The target is the archaeal large ribosomal subunit protein eL19: MGLKLTFQRRLAADLLKCGIHRVKLDPEKLEEISEAITREEIRQLIKDGAIEKKQKKGVSRARVRARKRKKRGVGSRKGGKYSRLSRKEQWMRRVRAQRKRLRELRDRGLVTKTVYRRIYRMVKAGAFKSVAAMMEYLEQNKLIRRPLL

The starting design is a 65-residue minibinder: DEKEELKDLLEDLWNKIMDEQEDLFDEYKEEHPDEDFIDKFEEMEAFFDDVDEFFDEAFEEIENQ

The site is a helical surface rich in positive charge, running from the target's K88 to K124, with W91, M92, Y116 and Y120 offering places to pack. The binder meets it with two acidic helices. Every structure and binding outcome here comes from prediction, not measurement. Each design modifies the running best, which at first is the starting sequence.

The first design makes D19A, E20Y, E22K and E43S. D19 forms salt bridges with target R103 and R106, while E22 pairs with R103 and hydrogen-bonds to target Y120. Predicted affinity falls sharply. No reliable pose emerges, plausibly because two acids vanish and a lysine arrives among arginines.

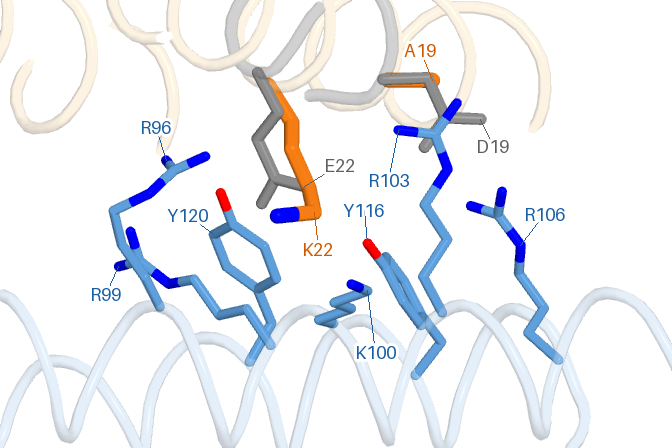
E22K and D19A near target R103, R106 and Y120, with old side chains gray, new ones orange and target residues blue. The close-ups each come from a single predicted structure, whose polar contacts are dashed; the text counts only contacts that most of the models share.

Next come F37L, E45M and F54L. The phenylalanines rest on target M92 and F7, respectively, and E45 touches target W91 and pairs with R99 and K124. Predicted affinity is far lower, and the binder's placement is uncertain. Losing E45's salt bridges is one possible cause.

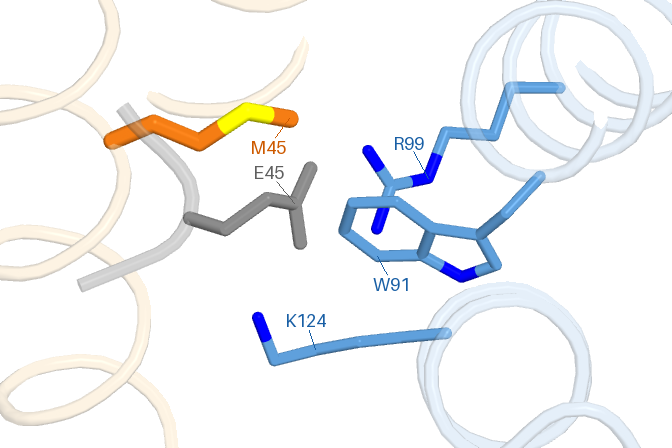
E45M beside target W91, R99 and K124.

K16V, F41E and F59W follow. F41 nestles among target W91, M92, V95 and R96, and F59 lies against target R117. Predicted affinity drops steeply, with no dependable pose. A charge at 41 probably suits that largely hydrophobic patch poorly.

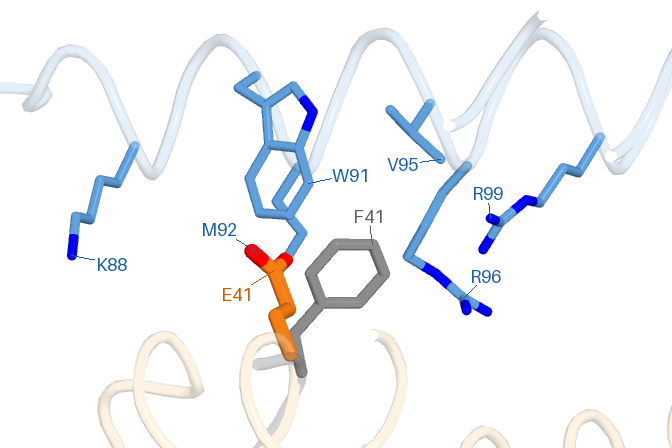
F41E among target W91, M92, V95 and R96.

Another design combines D26N, E53Q and F55R. D26 pairs with target R96, and F55 grazes target R117. The result is much lower predicted affinity. The pose is unresolved, but removing two acids and adding an arginine should lessen attraction to a positive surface.

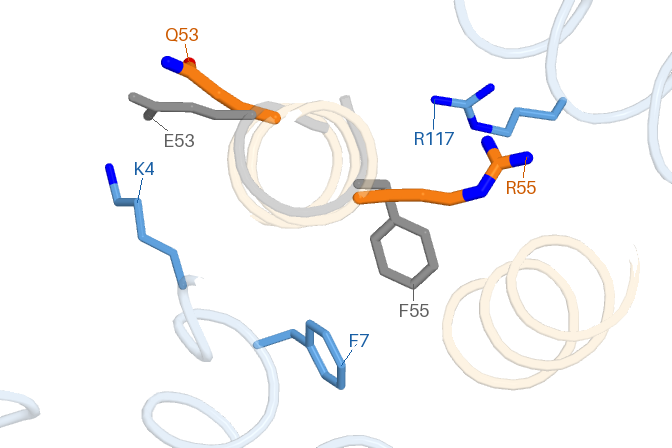
F55R and E53Q with target K4, F7 and R117.

E20D, E42D, F48V and F59L all shrink side chains. E42 pairs with target K88, F48 sits against target R99 and Y120, and F59 meets R117. Predicted affinity holds about level, and the start remains the running best. D42 keeps the bridge, V48 reaches target K124, and L59 only brushes R117. New polar contacts with target T114 and R117 may offset the lost packing.

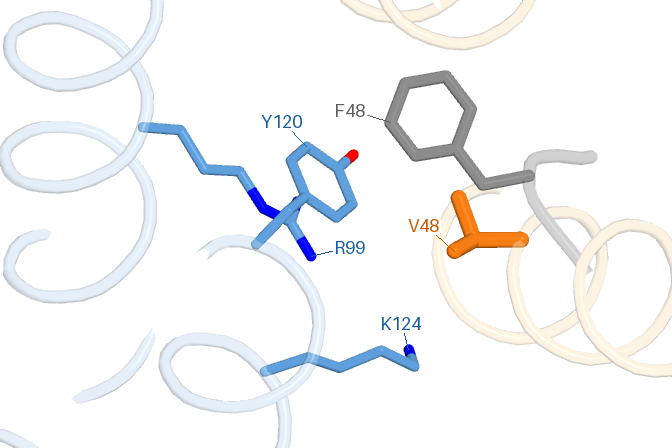
F48V near target R99, Y120 and K124.

The next set is K16L, E20D, E45L and E61S. Only E45 has substantial contacts, with target W91, R99 and K124. Predicted affinity falls a long way, and no convincing pose remains. Suspicion again rests on the missing acid at 45.

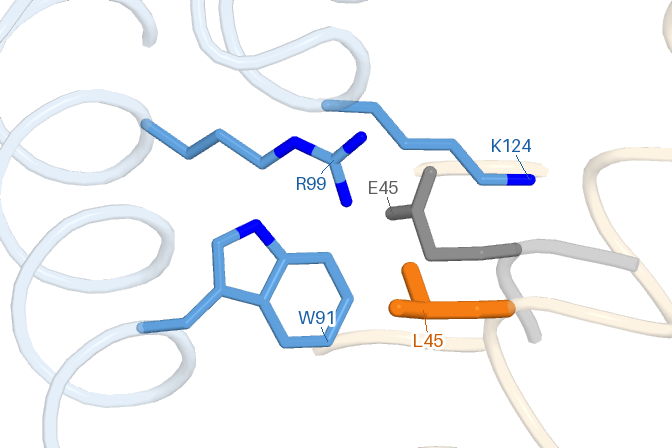
E45L with target W91, R99 and K124.

E20R, I38R, D52N and F55M arrive together. I38 touches target K88, E89 and M92, and D52 forms a salt bridge with target R121. Predicted affinity is lower. R38 retains only K88, and N52 touches R121 without the bridge, so both poorer packing and a less negative charge may contribute.

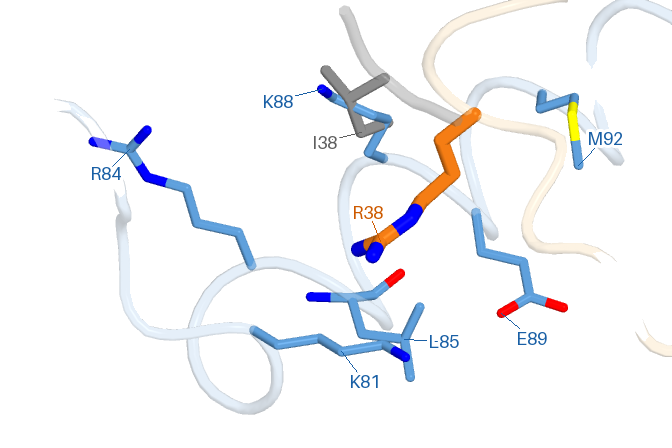
I38R near target K88, E89 and M92.

Now consider D26Y, F37I, F54D and F55Y. On the target, the old residues respectively pair with R96, lean on M92, lean on F7 and skim R117. Predicted affinity is about the same, so the changes are not kept. The R96 bridge and F7 packing go, but I37 still meets M92 and Y55 settles against R117, perhaps compensating.

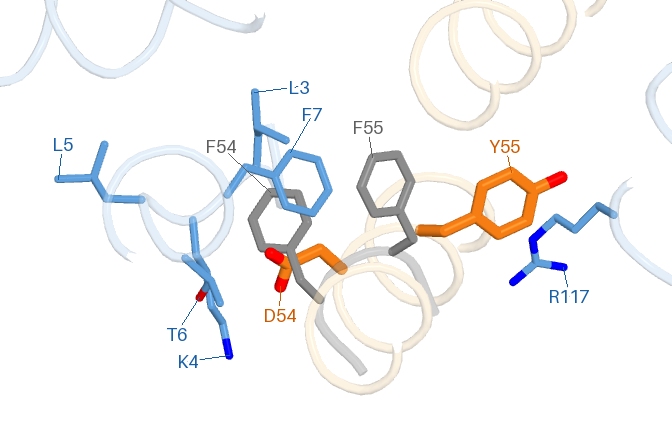
F54D and F55Y near target T6, F7 and R117.

I38V, E43K and E45K trim the residue against target K88, E89 and M92 and reverse two charges, one of them paired with target R99 and K124. A large fall in predicted affinity follows. The binder cannot be placed reliably, and K45 would likely repel the old glutamate's partners.

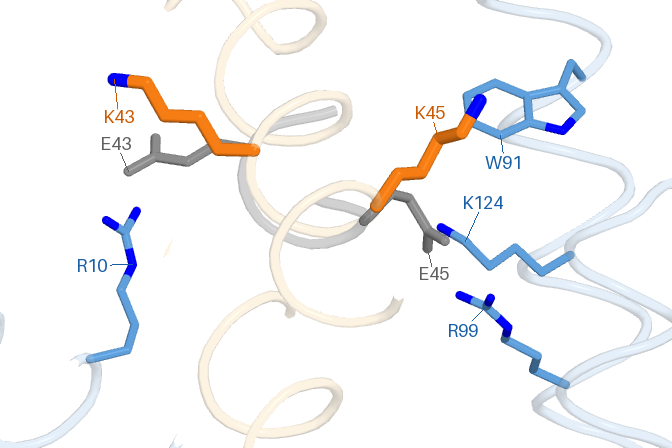
E45K and E43K with target R10, W91, R99 and K124.

The following design carries F37L, E45M and F48E. F37 contacts target M92, E45 bridges to target R99 and K124, and F48 lies against R99 and Y120. Predicted affinity rises, and this becomes the running best. L37 keeps its M92 contact. M45 packs against target W91 and K124, retaining a backbone hydrogen bond to the latter, while E48 forms a salt bridge with R99. Binder E11 also gains a hydrogen bond to target T114.

F37L and E45M fared badly when their companion was F54L. The likely difference is that E48 takes over charge pairing, freeing position 45 to be hydrophobic, although keeping F54 could also matter.

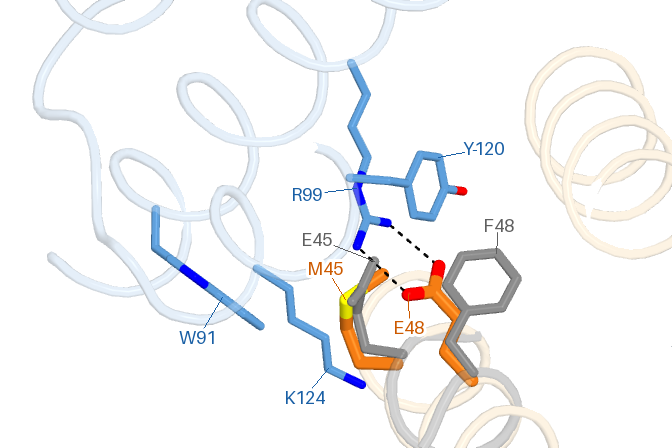
E45M and F48E among target W91, R99, Y120 and K124.

On this new background come L9E, L24Y and E42M. Neither leucine steadily touches the target, while E42 pairs with its K88. Predicted affinity hardly moves, and the running best stands. M42 finds target W91 and binder D8 pairs with target K113, possibly balancing lost contacts with K88 and M92.

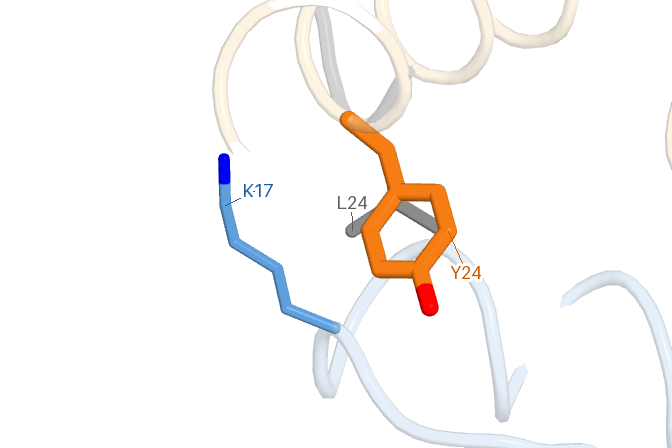
L24Y beside target K17.

E2Y, D19S and E42P are next. D19 bridges to target R103 and R106, and E42 to target K88. Predicted affinity is much lower. S19 merely grazes R106, P42 loses contact, and binder D23 and L37 let go of target R103 and M92. Lost bridges and a proline inside a helix are both plausible causes.

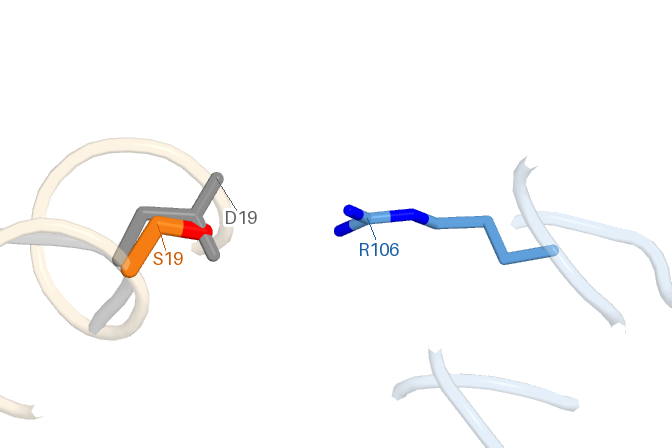
D19S beside target R106.

In the design with E2T, E20F, E35W and D49L, only D49 starts with a steady partner, target K124. Predicted affinity is essentially unchanged, and nothing carries forward. L49 hardly reaches K124, suggesting that this salt bridge is dispensable.

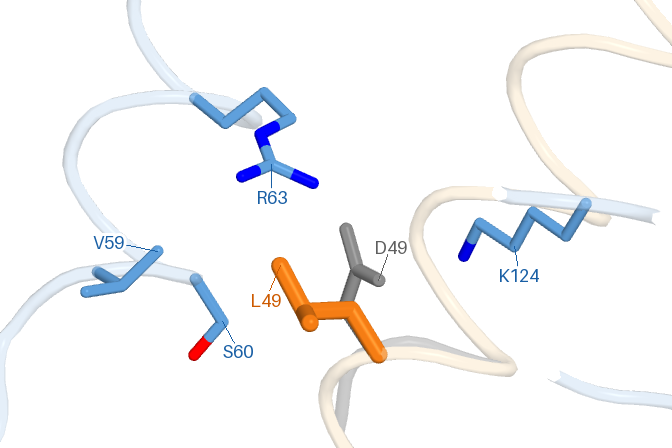
D49L near target V59, S60, R63 and K124.

Then come M18L, D39F and F47Y. M18 rests on target Y120, D39 brushes target K71, and F47 has no lasting target contact. Predicted affinity falls heavily. With no trustworthy pose, the contacts do not explain why.

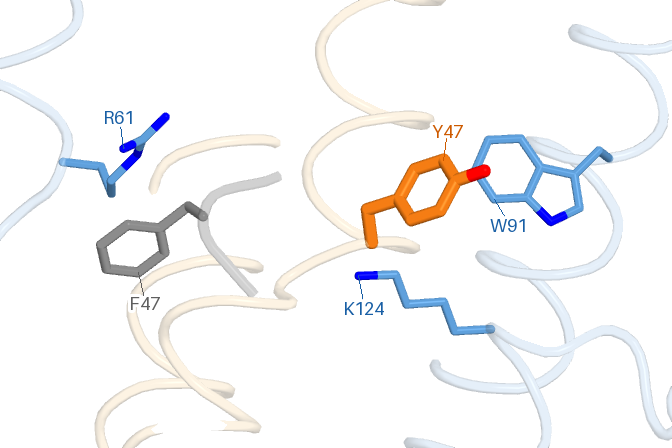
F47Y with target R61, W91 and K124.

Of the positions changed by E43P, D52P and Q65R, only D52 engages the target, at R121. Predicted affinity ends up far lower. P52 still touches R121 but cannot pair with its charge, while binder E11 gains a bridge to target R117. Two prolines probably disrupt the second helix.

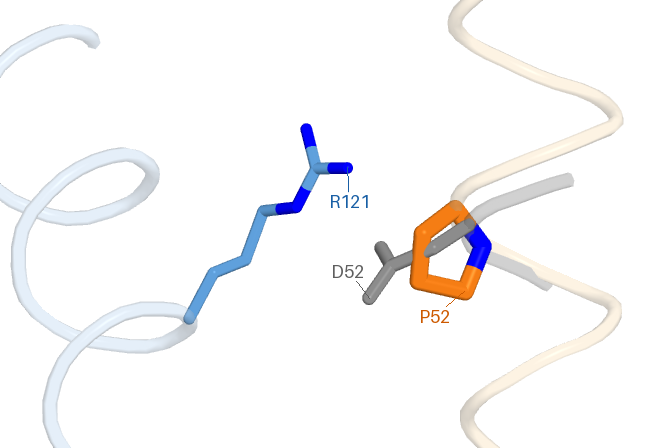
D52P beside target R121.

D12E, M44K, F47N and E57F alter an acid paired with target K113 and three residues without steady target partners. Predicted affinity drops greatly, leaving no clear pose. The contacts say little, but polar replacements for M44 and F47 might destabilize the binder's own fold.

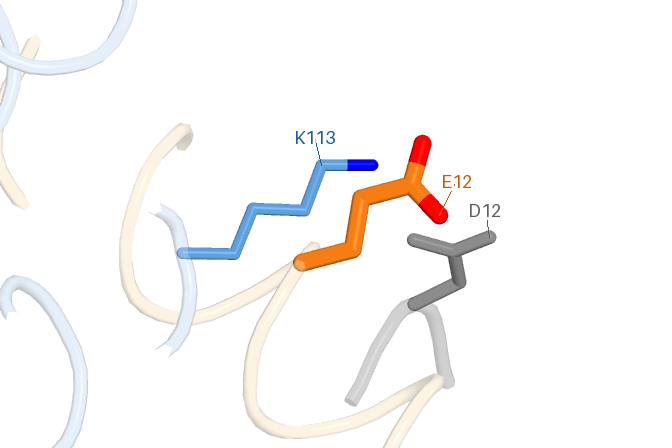
D12E beside target K113.

Another design brings F25E, E27Y, E35S and F47E. Here only F25 holds a target contact, against R96. Predicted affinity is far below the running best's, and the pose is uncertain. Even near arginines, acids may be poor substitutes for rings that support the interface or the fold.

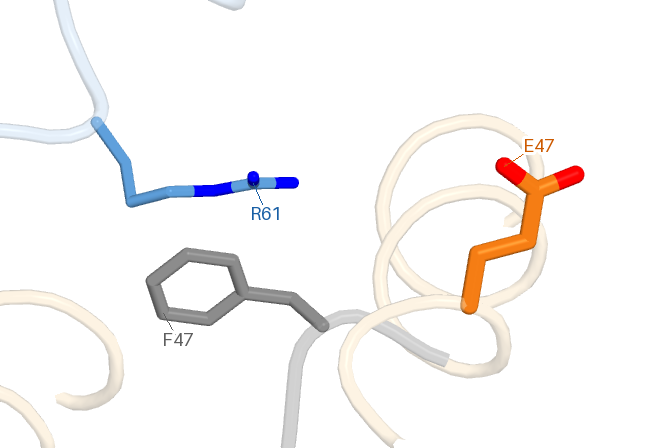
F47E near target R61.

E11L, N15I, M18F and D39K mostly concern the first helix. E11 and N15 hydrogen-bond to target T114 and R106, respectively, M18 touches target Y120, and D39 skims target K71. Predicted affinity is higher, making this the running best. L11 now lies against target K113, T114 and R117, I15 against K113 and Y116, and F18 against Y120, while K39 has no steady partner. As the pose shifts, binder D8 and D52 gain salt bridges to K113 and R117. Hydrophobic packing and these bridges seem to outweigh the lost hydrogen bonds, though no single change can be credited.

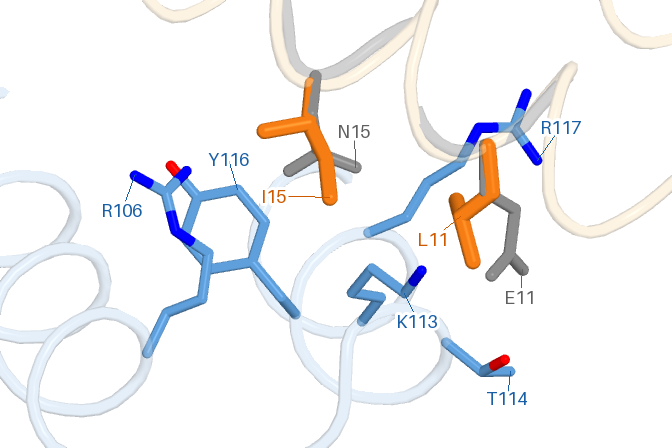
E11L and N15I among target R106, K113, T114, Y116 and R117.

That design is the best overall, with far higher predicted affinity than the start. It carries E11L, N15I, M18F, F37L, D39K, E45M and F48E: DEKEELKDLLLDLWIKIFDEQEDLFDEYKEEHPDEDLIKKFEEMMAFEDDVDEFFDEAFEEIENQ

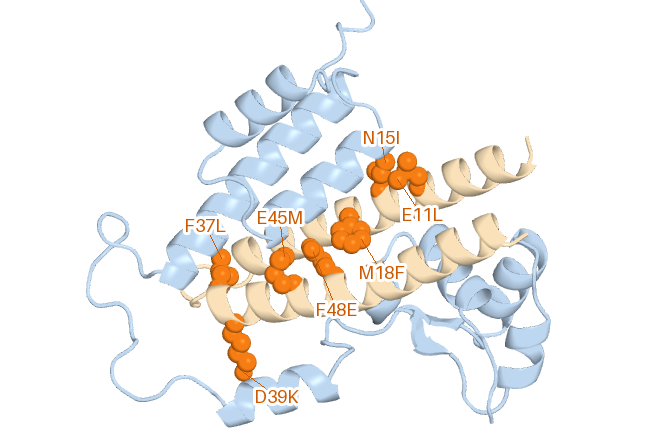
The final complex, with the target pale blue, the binder pale orange and side chains that differ from the start as orange spheres.

For this target, the predictions favor two hydrophobic patches supported by acids. On the first helix, binder L11, W14, I15 and F18 cover the target's Y116, Y120 and neighboring side chains. On the second, L37, I38, F41 and M45 gather around target W91 and M92. Acids at binder positions 19, 22, 23, 48, 52 and 56 answer the target's R99, R103, R106, R117, R121 and K124. A hydrophobic residue at 45 is favored only in the company of an acid at 48, whereas the bridges from 26, 42 and 49 appear negotiable.

Because the changes come in groups, these preferences are inferences. The predictions argue against putting positive charges opposite the target's basic residues, removing the acid at 19, charging the packing positions 25, 38 and 41, or placing prolines in the helices. They also favor keeping binder F47, which may support the fold without steadily touching the target.